# A helical minibinder against a Legionella LuxR-family regulator

The target is a putative LuxR-family transcriptional regulator from Legionella, possibly a single domain of it, and the starting design is a 94-residue minibinder.

Target sequence: MGNNKPNRKQLAEIQALLSDIWIKQPISIDLHLSQQEKQCLYLSAQGKKFKEIANHLNVSQREISQYRQSILQKLKCKTINSAIIVGIRYGEIKAEDLLAAG

Starting design: SSRLERIFRILARLAGSGDARDQLDVFYIMFRVAFPELSIDAIEKNPSAVYRFFRRLLKQADKAKRRIRKLSSEDRRRFERFVRRARRIARILQ

Structure prediction before any mutation:
């Protein structure tokens, strides 16, 4: 078992490994999601239900259903969970912001 | 704080309901999100947190393993190389 703090040799090895495995940025395309559609994706990713999303955005649950259908059509996805992933992949929403709507 | 860990919990949940491509995309998104925060300074400040991050990443990679076989040979080799390097980092920080 190593100690909790790596030594200089171990740090240099870790830095070399990190540099070598850098993954390319996701390809960003213009998907034209509205701000409300992006917010719907963020709140869905946080696990919020239809009613909670509608209350948060101050719109009806019918409007949330329409936003979700529009998102799925624009991103060519069958589920909202896939749409969240695709939205992050193309840069329409940011994984770093998934906690922001708290 | 575990802001990164909370983001990873969301991404892991999304991958659990997705197909092989979704799982691979989530795997790369997790690494992309974490890379700016995996500086040497961050590792020196809290190596245990960085270790837990790589353990979670490797757990997600194991769940995707059988579905990765449906990808091109190039994508599989890149994934396997990535996993080997992530495993090495986790062992150093263990």

Binder helix 1 lies against target Leu98 and Leu99, while helix 2 runs from target Ile85 and Arg89 to Trp22. Helix 5 follows the target's first helix, covering its Ile14, Leu17, Leu18 and Ile21 and forming salt bridges with its Glu13 and Asp20.

All structures and binding changes here come from computation, not experiment. Each mutant is compared with the baseline, the best design up to that point. Changes always refer to binder residues.

## Leu14Lys/Tyr28Met/Ala42Gly

This mutant is predicted to bind better and becomes the baseline. In helix 1, Lys14 keeps leucine's contacts with target Asn81, Ile84 and Ile85 and adds a hydrogen bond to Asn81, as suits a greasy stem with a polar tip. In helix 2, Met28 meets target Gln25 and Arg89, where tyrosine met Ile23. Position 42, in helix 3, has no consistent contact either way. The changes' separate contributions are unknown.

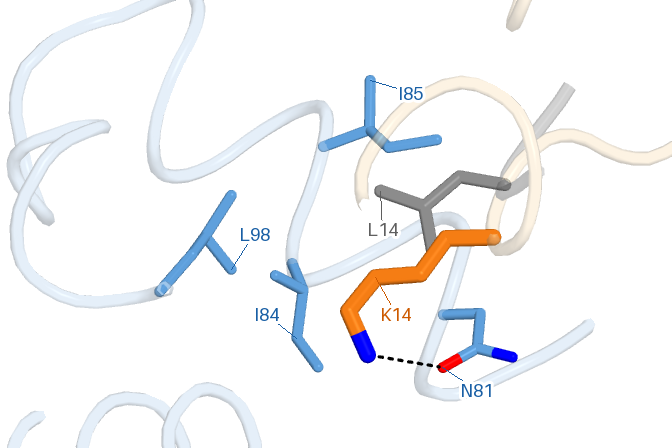
Leu14Lys beside target Asn81, Ile84, Ile85 and Leu98, with the old side chain gray, the new one orange and target residues blue. The close-ups each come from a single predicted structure, whose polar contacts are dashed; the discussion ignores those that don't recur across predictions.

## Phe35Arg

Predicted binding is weaker with Phe35Arg, so it is set aside. This helix 2 phenylalanine has no consistent contact in the baseline, whereas arginine reaches target Trp22. However, binder Arg3 loses its salt bridge to target Glu96, and binder Ile7 and Leu11 leave target Ala95 and Leu98. Those distant losses may outweigh the gain.

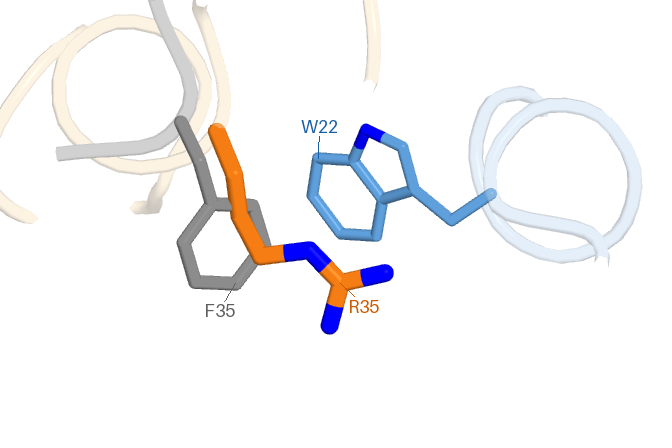
Phe35Arg beside target Trp22.

## Arg88Gln/Ile92Met

Predicted affinity falls sharply for this helix 5 pair, and the baseline stands. Binder Arg88 pairs with target Glu13 and touches Leu17, while binder Ile92 rests against target Gln10, Glu13 and Ile14. The mutant cannot be placed reliably. Losing the charge pair is a plausible cause, though methionine may contribute.

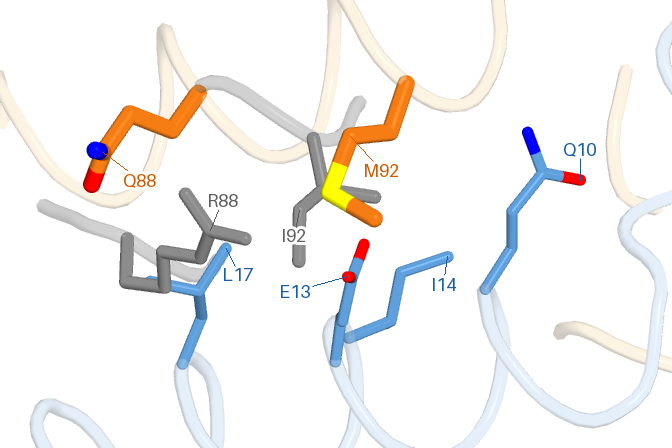
Arg88Gln/Ile92Met with target Gln10, Glu13, Ile14 and Leu17.

## Phe31Lys

Phe31Lys leaves predicted binding about the same and is not adopted. In helix 2, phenylalanine touches target Leu18 and Ile21, and lysine retains only Ile21. Its aliphatic stem apparently substitutes adequately for the ring.

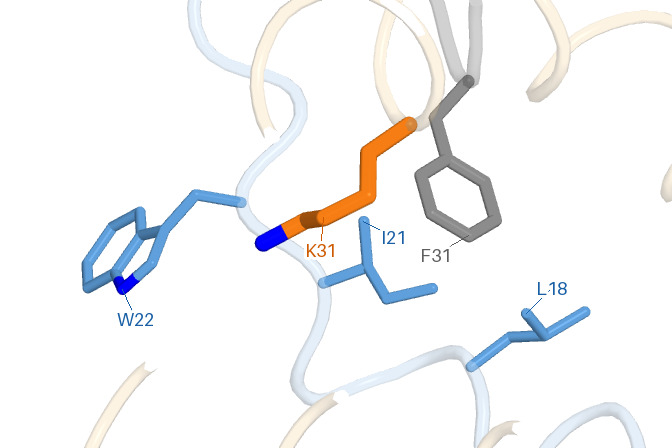
Phe31Lys with target Leu18, Ile21 and Trp22.

## Ile92Leu

Predicted affinity holds roughly level with Ile92Leu, so isoleucine stays. Leucine gives up target Gln10 but still touches Glu13 and Ile14, suggesting that this helix 5 site accepts either branching pattern.

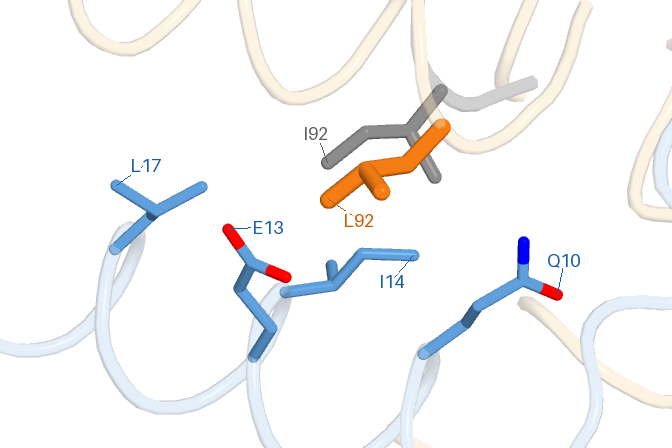
Ile92Leu with target Gln10, Glu13, Ile14 and Leu17.

## Arg6Ile

Arg6Ile is predicted to bind far worse and is dropped. Both side chains touch target Leu99 from helix 1, so the contacts do not explain the loss. Arginine's charge may matter near the target's acidic C-terminal stretch.

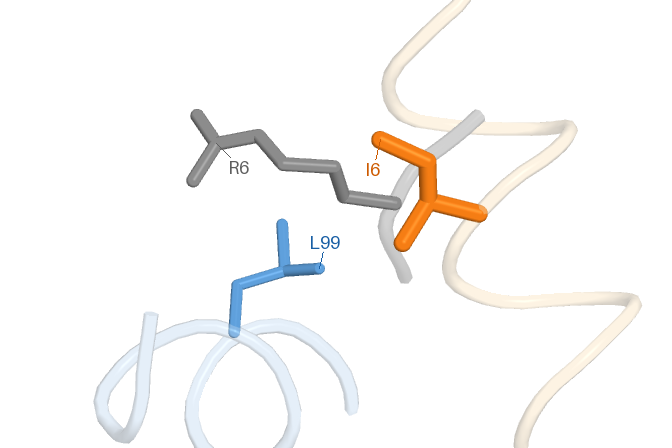
Arg6Ile beside target Leu99.

## Ile29Glu/Phe54Leu

The modelled interface deteriorates severely with this pair, which is discarded. Ile29, in helix 2, nestles against target Ile85, Ile88 and Arg89, while Phe54, in helix 4, only grazes target Leu18. No dependable binding arrangement emerges. Burying a carboxylate among isoleucines is probably costly, but shrinking Phe54 could also disturb the binder's fold.

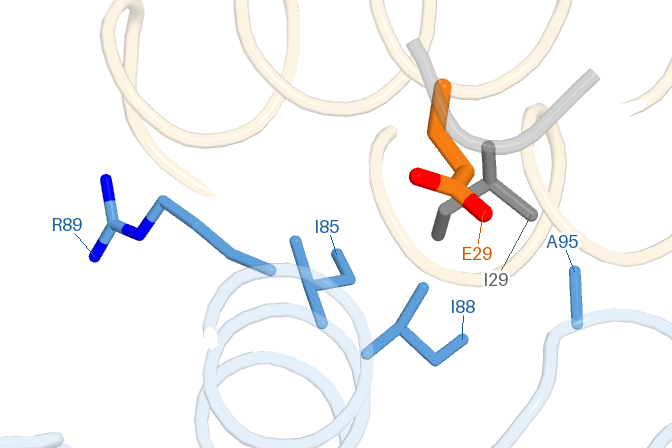
Ile29Glu with target Ile85, Ile88, Arg89 and Ala95.

## Leu11Glu/Val26Phe/Arg85Phe

This mutant is predicted to bind much worse, leaving the baseline in place. Binder Leu11 (helix 1) touches target Leu98, Val26 (helix 2) touches target Ile85, and Arg85 (helix 5) lies over target Leu17 and Ile21 while pairing with Asp20. The mutant's placement is uncertain. Charge at a hydrophobic contact, crowding and a lost salt bridge are all possible causes.

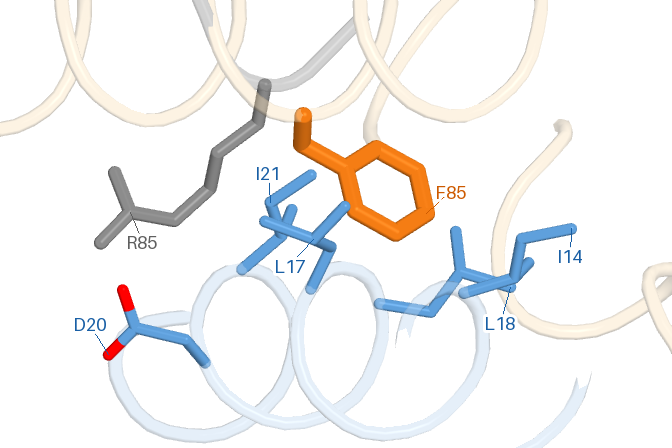
Arg85Phe, with the mutant overlaid on the earlier design's pose, near target Ile14, Leu17, Leu18, Asp20 and Ile21.

## Phe31His/Glu44Lys/Ile92Phe

Predicted binding is far weaker with these changes, and none is kept. They alter helix 2's contact with target Leu18 and Ile21, reverse a helix 3 charge beside target Leu11, and put a helix 5 ring where isoleucine meets target Gln10, Glu13 and Ile14. The ring may be too bulky, but without a trustworthy model of the complex the cause stays open.

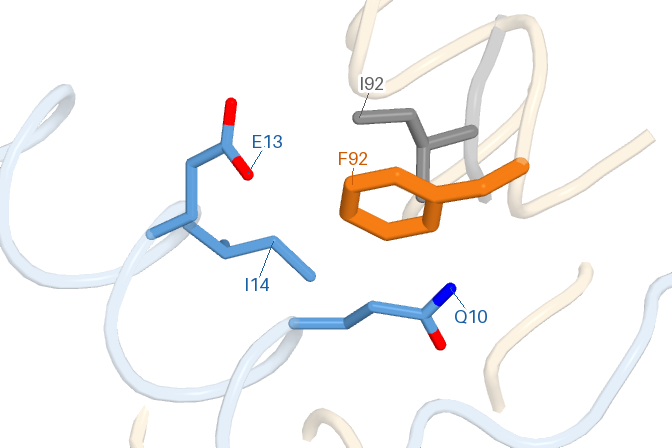
Ile92Phe with target Gln10, Glu13 and Ile14.

## Phe31Met/Arg78Val/Arg88Glu

Together these are predicted to diminish binding greatly, and they are dropped. The binder shifts, with Met31 touching target Trp22 instead of Leu18 and Ile21, and helix 1 shedding contacts. In helix 5, Val78 removes a positive charge near target Arg89 but makes no lasting contact. Glu88 still touches target Leu17 but loses the Glu13 salt bridge, making that charge reversal a likely contributor.

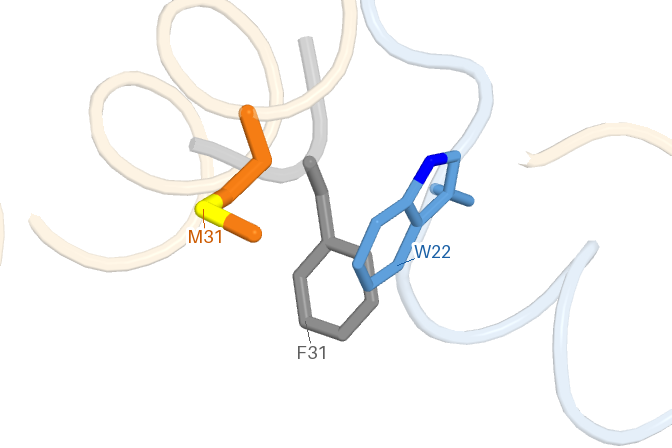
Phe31Met beside target Trp22, with the old binder overlaid on the new pose.

## Ile40Gln/Arg85Leu/Ile92Val

Predicted binding is essentially unchanged, so the baseline remains. In helix 3, Gln40 keeps target Leu11 but loses Gln15. In helix 5, Leu85 covers target Leu17 and Ile21 without the Asp20 salt bridge, and Val92 leaves target Glu13 but keeps Ile14 and Gln10, adding a backbone hydrogen bond to the latter. The salt bridge looks dispensable, unless the other changes compensate.

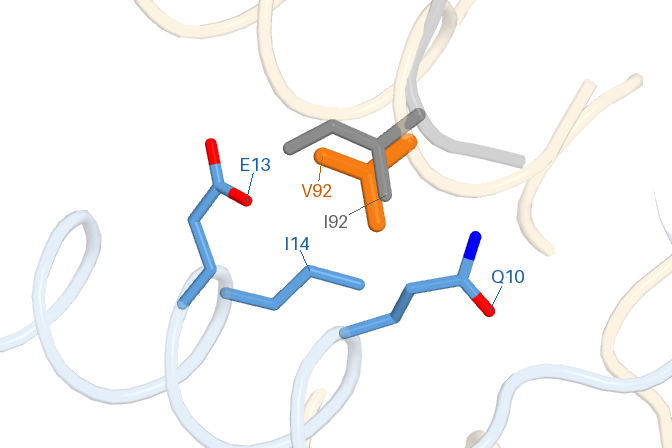
Ile92Val with target Gln10, Glu13 and Ile14.

## Asp25Val/Arg85Tyr

The modelled interface is about as good with this pair, which is not carried forward. Val25, in helix 2, still touches target Ile85 and Arg89 but cannot form aspartate's salt bridge. Tyr85 covers target Leu17, Asp20 and Ile21 as arginine does, and hydrogen bonds to Asp20. Preserving surface contact may matter more here than either charge pair.

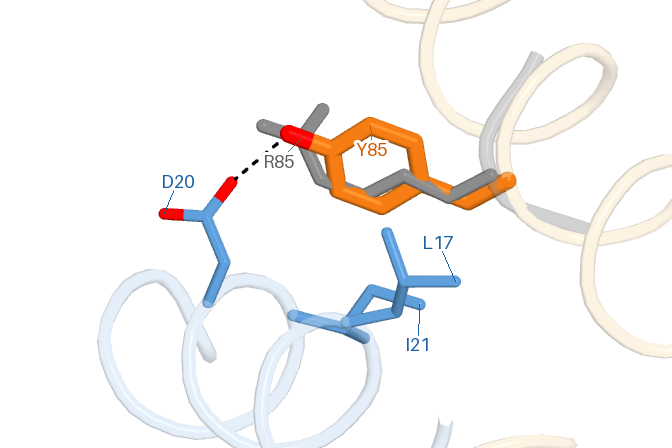
Arg85Tyr with target Leu17, Asp20 and Ile21.

## Arg21Leu/Ile40His

Predicted affinity falls with this pair, and it is set aside. In helix 2, Arg21 brushes target Leu75 and Val86, while leucine finds no regular partner. His40 keeps target Leu11 but loses Gln15, and binder Val26 leaves target Ile85. Glutamine at binder position 40 also loses Gln15 without an overall penalty, so that loss alone is a poor explanation.

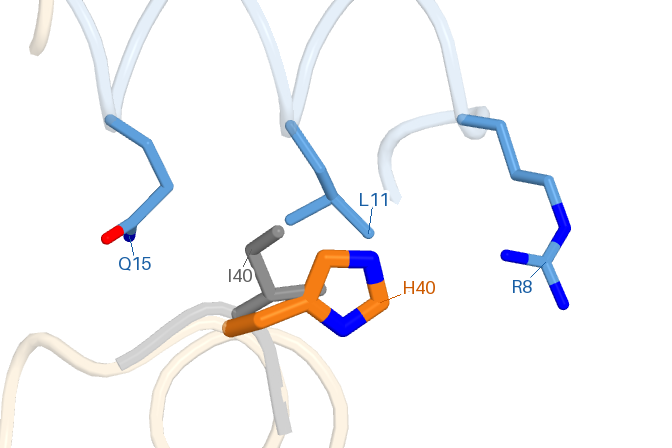
Ile40His with target Arg8, Leu11 and Gln15.

## Lys14Gln/Arg32Ile/Phe82Ile

This mutant is predicted to bind far worse and is discarded. Gln14 leaves target Asn81, Ile84 and Ile85 to hydrogen bond with the Ala45 backbone. In helix 2, Ile32 touches target Ile23, forfeiting arginine's Trp22 contact and its hydrogen bonds to the target's Ile88 and Arg89 backbone. In helix 5, Ile82 scarcely reaches target Ile21, which phenylalanine covers. Each loss could contribute.

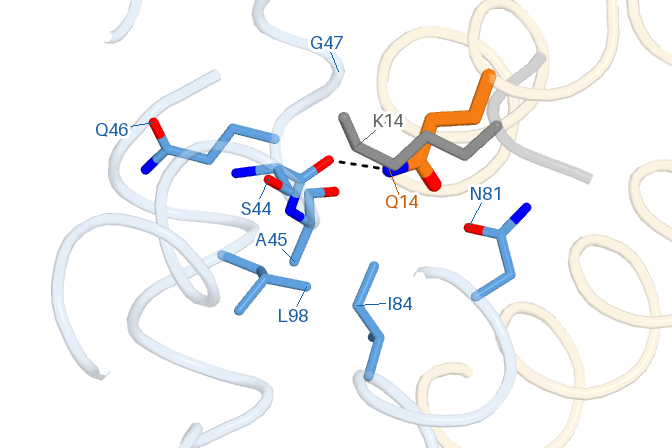
Lys14Gln with target Ser44, Ala45, Gln46, Gly47, Asn81, Ile84 and Leu98.

## Arg78Asp

Arg78Asp is predicted to boost binding and joins the baseline. The helix 5 arginine sits near target Arg89, a like charge, whereas aspartate forms a salt bridge with target Lys24. Binder Met28 also gains contact with that lysine. Exchanging repulsion for attraction probably explains the improvement.

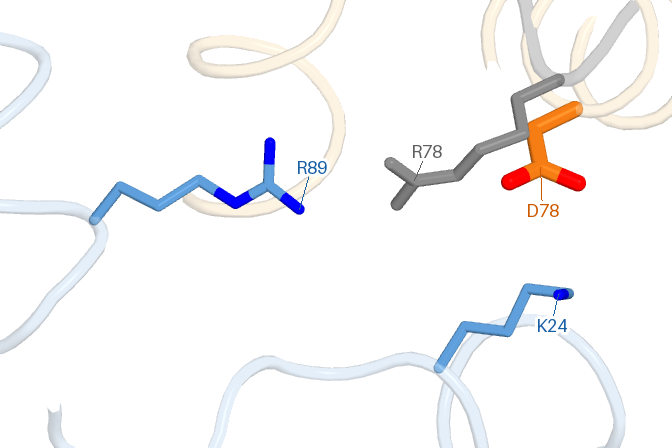
Arg78Asp with target Lys24 and Arg89.

## Asp22Glu/Asp78Phe

Predicted binding is much weaker with this pair, so both aspartates stay. In helix 2, the longer Glu22 keeps the hydrogen bond to target Ser82 but loses Ile85. Phe78 gives up the salt bridge with target Lys24 and only skims Ile21. Helix 1 also loses contacts with target Ala95, Leu98 and Leu99. Either change could be responsible.

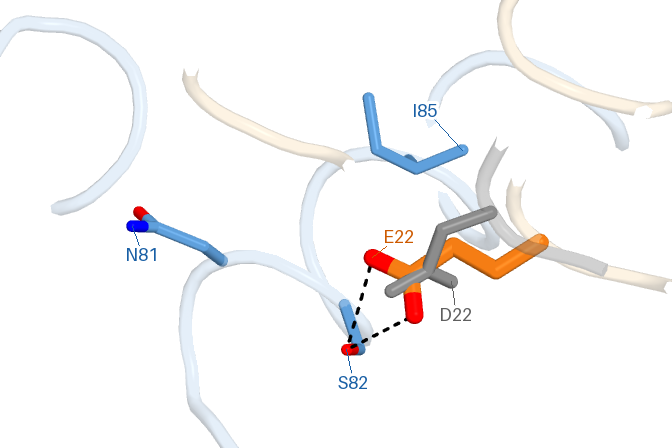
Asp22Glu with target Asn81, Ser82 and Ile85.

## Leu24Phe/Phe35Arg

The modelled interface improves with this helix 2 pair, which becomes the baseline. Binder position 24 only grazes target Arg89 before and after, and both side chains at position 35 touch target Trp22. Binder Ile7 gains target Glu96, but the contacts explain little. Since Phe35Arg alone lowers predicted affinity on the earlier baseline, Phe24 may supply the gain, or arginine's effect may depend on its background.

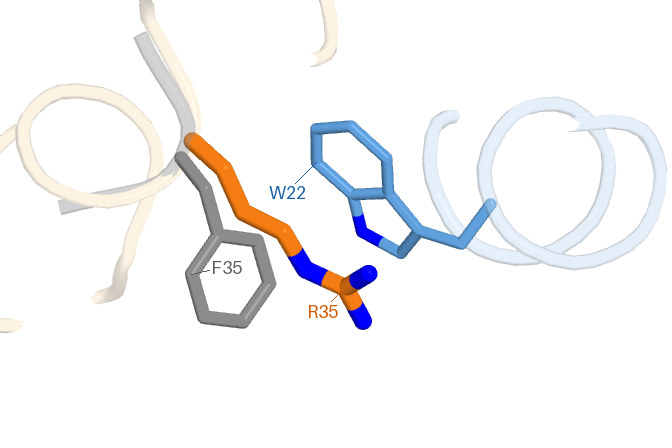
Phe35Arg beside target Trp22.

## Phe31Met

Predicted affinity hardly moves with Phe31Met, and phenylalanine stays. Methionine retains target Ile21 and Trp22 but loses Leu18, while binder Glu74 and Arg81 lose salt bridges to target Lys24 and Asp20. As with lysine, a flexible chain seems sufficient at this helix 2 site.

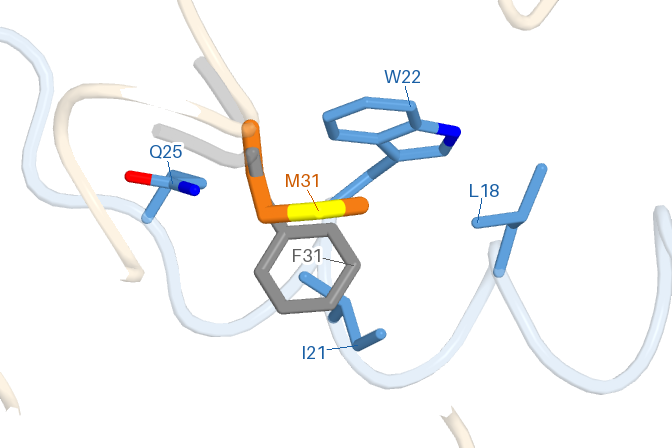
Phe31Met with target Leu18, Ile21, Trp22 and Gln25.

## Leu14Lys/Leu24Phe/Tyr28Met/Phe35Arg/Ala42Gly/Arg78Asp

The best design carries these six changes. It is predicted to bind far better than the starting design, with a confidently modelled interface.

Final design: SSRLERIFRILARKAGSGDARDQFDVFMIMFRVARPELSIDGIEKNPSAVYRFFRRLLKQADKAKRRIRKLSSEDRRDFERFVRRARRIARILQ

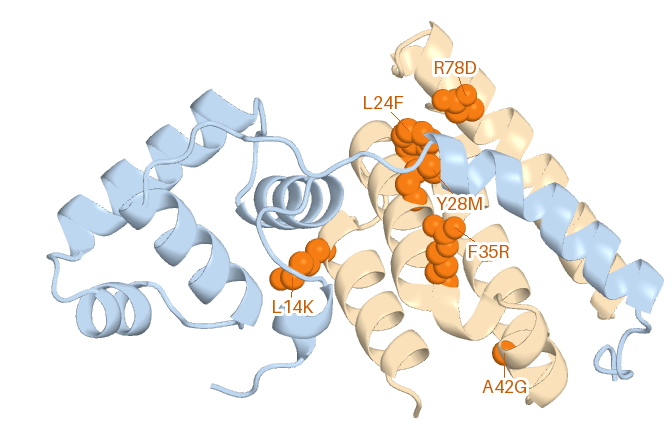
The final complex, with the target pale blue, the binder pale orange and side chains that differ from the start as orange spheres.

## What the target wants from a binder

The predictions favor hydrophobic coverage of two target surfaces. Binder Ile7, Ile10, Leu11, Val26 and Ile29 cover the C-terminal region around target Ile85, Ile88, Leu98 and Leu99. Binder Phe31, Phe82, Ile89, Ile92 and Leu93 cover the target's first helix. Binder position 92 accepts midsized branched side chains, position 31 tolerates methionine or lysine, and position 85 appears to accept leucine or tyrosine.

Around these surfaces, the models favor matched polar groups: binder Lys14 at target Asn81, Asp22 at target Ser82, Arg32 at the backbone of target Ile88 and Arg89, and Arg88 at target Glu13. The clearest single gain comes from an acid at binder position 78, facing target Lys24.

The predictions argue against isoleucine in place of binder Arg6. On less direct evidence from combined changes, they also disfavor acids at binder positions 11, 29 and 88, and large rings at 26 and 92.